# Fitting a Minibinder to a GNAT Acetyltransferase

An arginine, set in a loop between a cysteine and a valine, is the landmark of this site on a GNAT family acetyltransferase from Eubacteriales.

Target sequence: MEFTHAFYDALPPEAAAIRQAVFVEEQGFQEEFDAIDRHALHLLLFADGRPVGTLRAFTEDGGTRWHIGRVAVIQSARQLHLGRRMMDLAEAELRRRGAAGIEVSAQCRVQPFYEKCGFTSVGEVYLDEFCPHIRMVKEL

Starting 85-residue minibinder: GDEKLVKEIEKLHKKVKKKFEKRRKERYGDDGFFPLSPEDQILDLIVYGTPVMLRQGKKMKSKKKQRKLYEKVLKDLKKVLKILN

Here is the predicted structure of the unmutated complex.
């Protein structure tokens, strides 16, 4: 199985389709797409040419600190550790862009995944669309 | 008082959270990207939302409303524990 990836300055249809399937159809989020999608860097991960995963990254301070979110892997590919692969790819790209740190708003149930990626939780649990979240950070 | 009730909630919450995380690991593995069943979504909200509810209760001016909130939190945690056992 051969993996390729690409970064995009606008939300690709394939990334939108993955996010629709994962966050809206599977998890029940109602307000998945927002204005950040127009300014974010989007990653697509391909397995043998098929889109299998996506995330977005954006910055509000000119590139010093970046937020990663909307990390999603299609159901058929979830046993392949592709979330970690995508986080590694995104981190490398953000380092090339001069990032000093990355922040995520993590669903609490996925906190252990981000801990394995080197993130540390900060602050208190909060609710986003009735889903418990915690802020997590990684210094680069 | 309310402090005793909060301590009881915190103690039960620790126990319930540990059991829920074990169930989640058994059903979904170590990465959390699989969707939760509707039942597990409710448990997730109660378990990880408890700190939010306790913080909300601390800000309440009415002690009657505060106690009612804490009693509901405790009741929900007891129900979750029963489901996880």
């Amino acid at each position: 199985m051969e993996f390729t990836h690409a970064f995009y300055d606008a939300l690709p249809p394939e990334a939108a389709a993955i996010r629709q399937a994962v966050f809206v159809e599977e998890q029940g989020f109602q307000e998945e797409f927002d204005a950040i999608d127009r300014h974010a860097l989007h990653l697509l991960l391909f397995a043998d040419g098929r889109p299998v995963g996506t995330l977005r990254a954006f910055t509000e301070d000119g590139g010093t600190r970046w937020h990663i979110g909307r990390v999603a892997v299609i159901q058929s590919a979830r046993q392949l550790h592709l979330g970690r692969r995508m986080m590694d790819l995104a981190e490398a790209e953000l380092r090339r862009r001069g990032a000093a740190g990355i922040e995520v708003s993590a669903q609490c149930r996925v906190q252990p995944f981000y801990e394995k990626c080197g993130f540390t939780s900060v602050g208190e649990v909060y609710l986003d669309e009735f889903c418990p979240h915690i802020r997590m950070v990684k210094e680069l | 008082g309310d402090e005793k009730l909060v301590k009881e909630i915190e103690k039960l919450h620790k126990k319930v959270k540990k059991k829920f995380e074990k169930r989640r690991k058994e059903r979904y593995g170590d990465d959390g990207f699989f969707p939760l069943s509707p039942e597990d979504q409710i448990l997730d909200l109660i378990v990880y939302g408890t700190p939010v509810m306790l913080r909300q209760g601390k800000k309440m001016k009415s002690k009657k409303k505060q106690r009612k909130l804490y009693e509901k939190v405790l009741k929900d945690l007891k129900k979750v524990l029963k489901i996880l056992n």

Every structure and every shift in binding here comes from computation, not experiment. Each design is compared with the reference, the best design so far.

## Design 1

The binder takes two swaps, R to K at position 24 in helix 1 and V to M at position 52 in helix 2. The starting design has no reliable placement on the target, so neither old residue has assignable contacts. The calculation disfavors the pair. The placement stays uncertain, leaving no structural explanation.

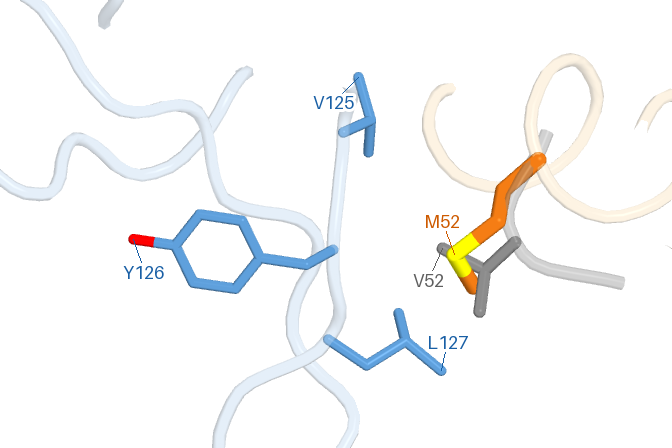
V to M at position 52, with the old side chain gray, the new one orange, and target V125, Y126 and L127 blue. Here and below, any dashes link polar atoms that lie close in one sampled model; the text follows the consensus of the predictions, so the two can differ.

## Design 2

The binder's loop, its contacts still undefined, receives F to Q at position 34 and P to H at position 35. This design is disfavored, and no dependable pose emerges to show why.

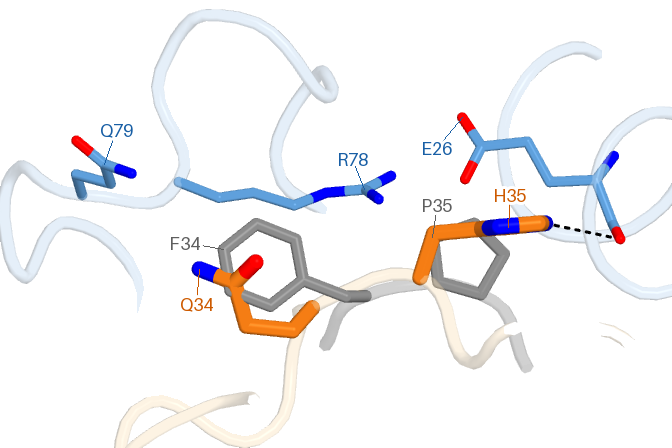
F to Q at position 34 and P to H at position 35, with target E26, R78 and Q79.

## Design 3

In helix 2, R to Y at position 55 replaces an arginine with no established partner. The swap is disfavored by the calculation. Losing the charge may matter, but the pose is too uncertain to tell.

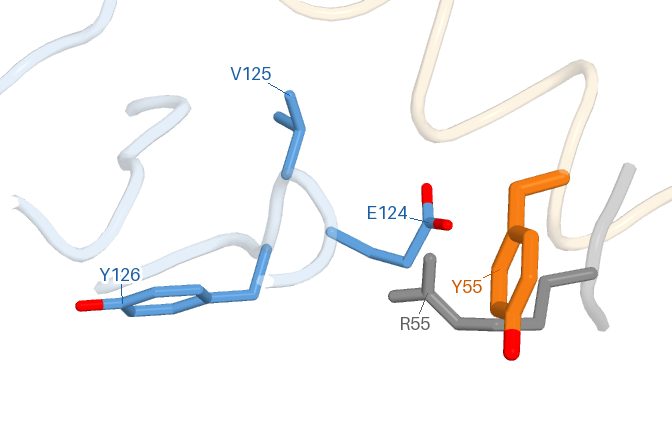
R to Y at position 55, with target E124, V125 and Y126.

## Design 4

D to E at position 30 lengthens a loop acid whose contacts are unknown. The calculation is essentially indifferent, and the binder remains unplaced.

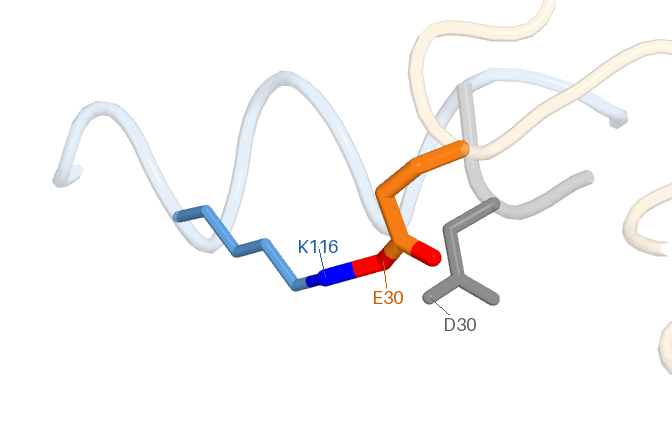
D to E at position 30, with target K116.

## Design 5

R to K at position 55 keeps the charge of the still unplaced arginine. Lysine is disfavored. No trustworthy pose results, but charge alone seems insufficient here.

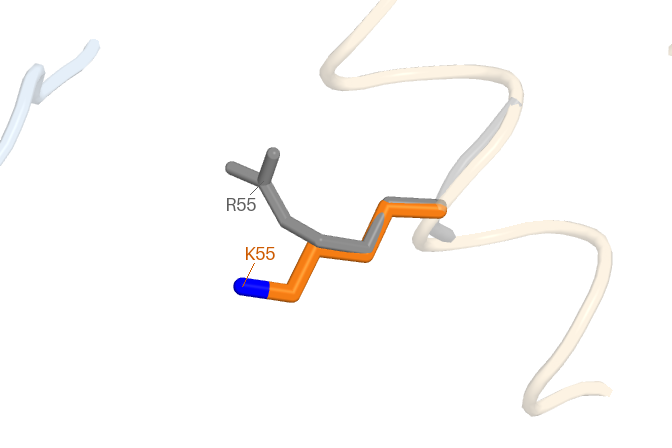
R to K at position 55, with the old binder overlaid on the new pose and no target residue near enough to draw.

## Design 6

R to L at position 24 exchanges a charged helix residue, without defined contacts, for a hydrophobic one. The calculation strongly favors it, and this design replaces the start as the reference.

The binder now has a defined pose, yet L24 only grazes target R109. So slight a contact hardly explains the gain; leucine may instead steady the binder's own fold.

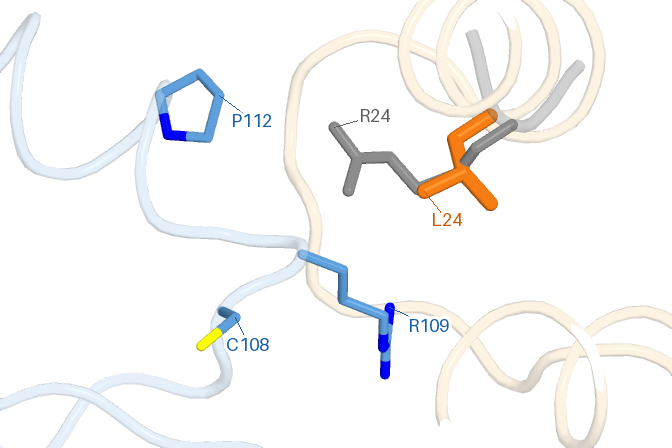
R to L at position 24, with target C108, R109 and P112.

## Design 7

F to E at position 34 accompanies G to L at position 49. Binder F34 makes a backbone hydrogen bond to target R109, and G49 brushes target P132. The combination is disfavored.

E34 keeps that bond and adds a salt bridge to target R78, while L49 rests on target L127 and binder F33 gains packing. However, binder V52 loses target L127, and binder R55 loses its hydrogen bond to the backbone of target V125. The added leucine may displace helix 2, though neither swap is isolated.

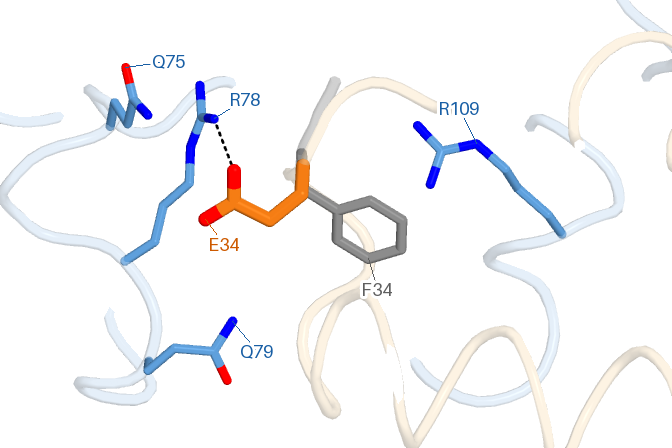
F to E at position 34, with target Q75, R78, Q79 and R109.

## Design 8

F to N at position 34 comes with P to M at position 51. The phenylalanine's backbone bonds to target R109; the proline has no lasting target contact. The calculation shows no real preference, so the reference stays.

N34 retains the backbone bond and hydrogen-bonds to target R78, binder L45 meets target L127, and M51 finds no steady partner. Extra contacts do not guarantee better predicted binding.

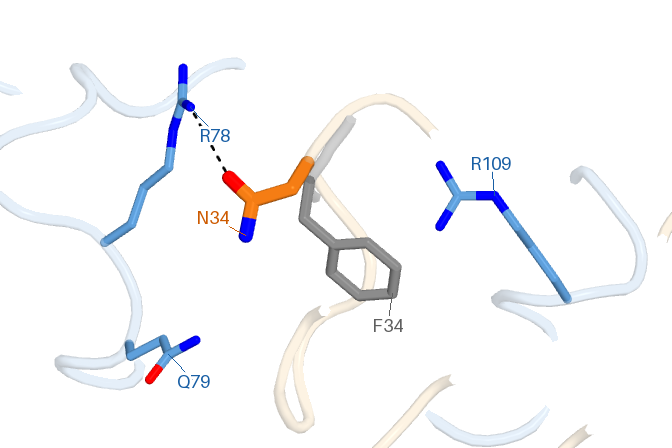
F to N at position 34, with target R78, Q79 and R109.

## Design 9

F to D at position 34 alters the same residue, backbone-bonded to target R109, on its own. Strongly favored by the calculation, it joins L24 in the reference.

D34 preserves the bond and forms a salt bridge with target R78, while binder F33 settles against target V73 and R78. A short acid probably helps seat the loop. Glutamate makes similar contacts in design 7, where its length or its companion swap may cancel the benefit.

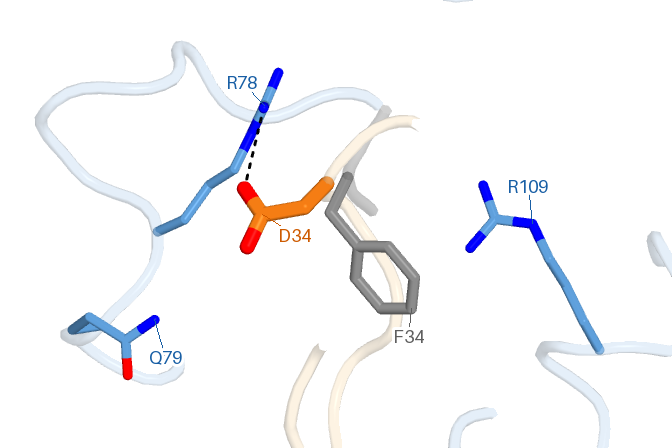
F to D at position 34, with target R78, Q79 and R109.

## Design 10

R to E at position 55 reverses a charge. The arginine lies against target E124, forms a salt bridge with it, and hydrogen-bonds to the backbone of target V125. The calculation disfavors the reversal.

E55 loses both polar links and sits beside the like-charged target E124. Since tyrosine and lysine also fall short, arginine's combination of charge, reach and hydrogen bonding probably counts.

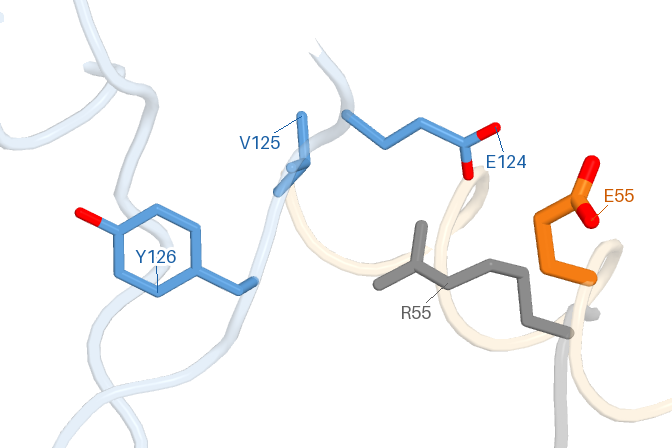
R to E at position 55, with target E124, V125 and Y126.

## Design 11

D to E at position 30 returns, now with the aspartate in a salt bridge to target K116. It is neither favored nor disfavored, and the reference keeps D30. Glutamate makes the same bridge, suggesting that either length serves.

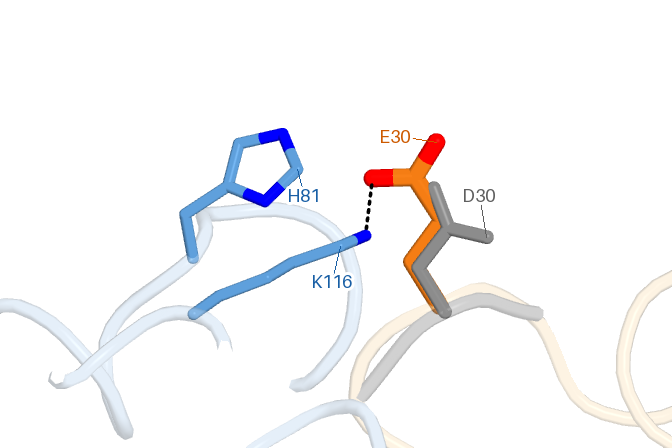
D to E at position 30, with target H81 and K116.

## Design 12

P to Y at position 35 replaces a loop proline resting on target E26. The calculation heavily disfavors it.

Y35 merely skims target E26, Q27, Q75, R78 and R109, although binder Y28 gains a backbone hydrogen bond to target Q79. Compact, rigid proline probably holds a loop shape that tyrosine cannot.

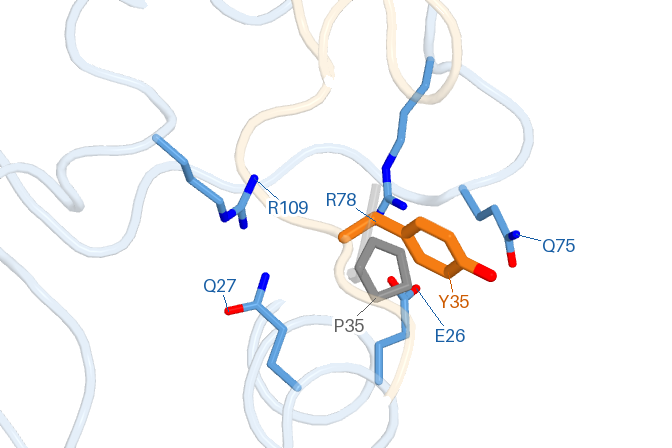
P to Y at position 35, with target E26, Q27, Q75, R78 and R109.

## Design 13

G to D at position 32 is paired with L to Y at position 45. The glycine's backbone bonds to target R109, and the leucine lies against target L127 and P132. Together the swaps are disfavored.

D32 has no stable target contact, and Y45 keeps only target L127. The loop may need glycine's backbone freedom, but either loss could be responsible.

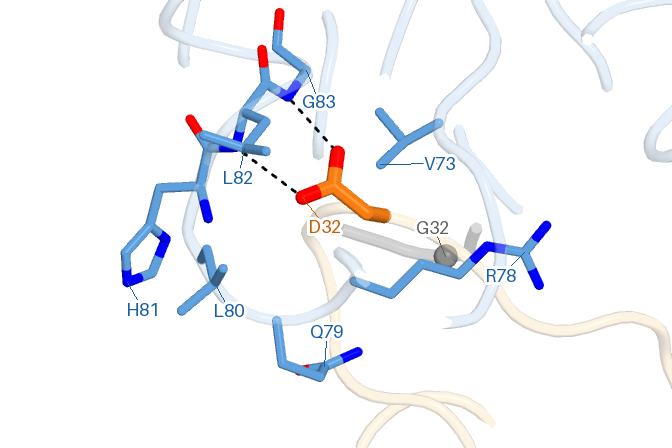
G to D at position 32, with the old binder overlaid on the new pose, and target V73 and R78 through G83.

## Design 14

The swaps are D to A at position 31 and V to W at position 52. The aspartate contacts target F113; the valine contacts target V125 and L127. This pair is strongly disfavored by the calculation.

Those contacts persist and W52 adds target Y126, but binder D30 loses its salt bridge to target K116. Tryptophan's bulk may shift the binder, or alanine may reshape the loop.

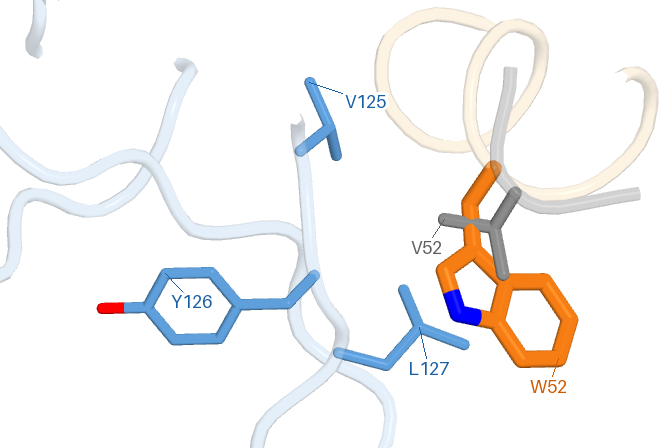
V to W at position 52, with target V125, Y126 and L127.

## Design 15

F to L at position 33 is combined with M to F at position 53. Binder F33 touches target V71, A72, V73, R78, G83 and F113, whereas M53 has no consistent partner. The calculation favors the pair, and both enter the reference.

L33 keeps only target V71 and V73, F53 brushes target L127, and binder V52 gains target Y126. Leucine may fit more easily, or helix 2 may sit better; the credit cannot be divided.

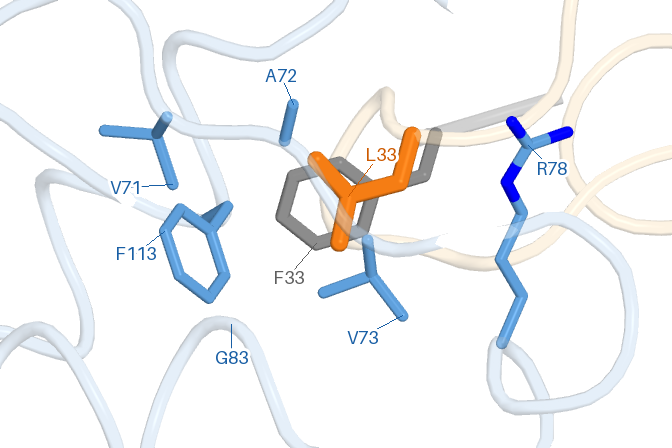
F to L at position 33, with target V71, A72, V73, R78, G83 and F113.

## Design 16

L to W at position 24 enlarges a residue that lightly touches target R109. Tryptophan is sharply disfavored. It makes no lasting target contact, so the interface explains little; its ring may disturb the binder's own packing.

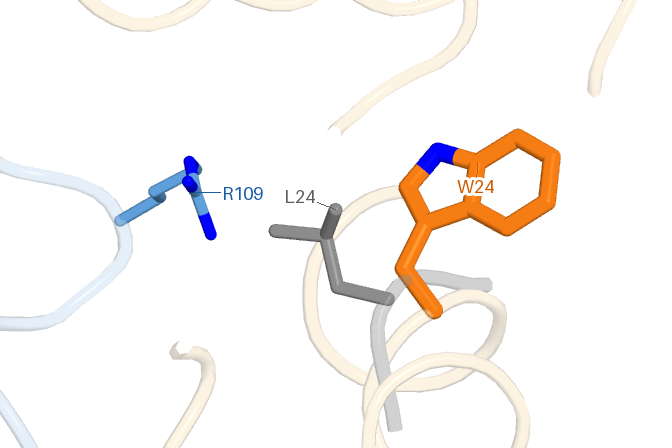
L to W at position 24, with target R109.

## The final design

Design 15 is best overall, carrying L24, L33, D34 and F53. It is strongly favored over the start, and its interface is predicted with confidence.

Final sequence: GDEKLVKEIEKLHKKVKKKFEKRLKERYGDDGLDPLSPEDQILDLIVYGTPVFLRQGKKMKSKKKQRKLYEKVLKDLKKVLKILN

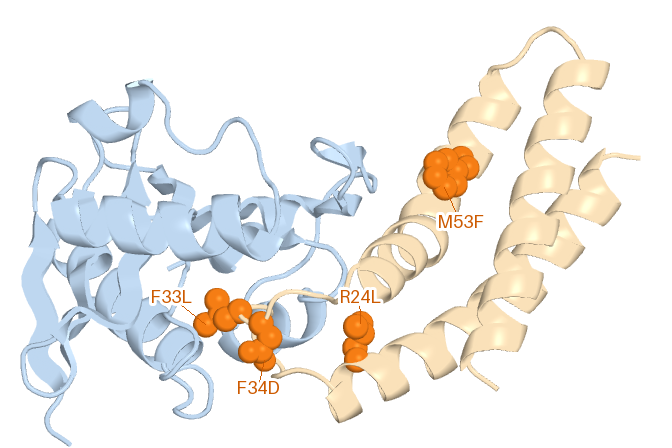
The final complex, with the target pale blue, the binder pale orange, and side chains that differ from the start as orange spheres.

## What this target wants

The predictions favor a binder loop with an acid at position 30 for target K116, D31 against target F113, a hydrophobic residue at 33 for target V71 and V73, and proline at 35 by target Q27. Target R109, the landmark arginine, takes backbone hydrogen bonds from binder G32 and D34 and packs against binder L36 and Y48. Aspartate is preferred at 34, although its salt bridge to target R78 is not among the final contacts.

Along helix 2, the predictions favor binder L45, Y48 and V52 covering the largely hydrophobic target stretch from V125 to P132, with arginine at 55 pairing with target E124. In helix 1, position 24 does best with leucine.

They argue against arginine or tryptophan at 24, tyrosine at 35, and tyrosine, lysine or glutamate at 55. Larger residues at 32, 45, 49 and 52 also warrant caution, though each is tested only alongside another swap.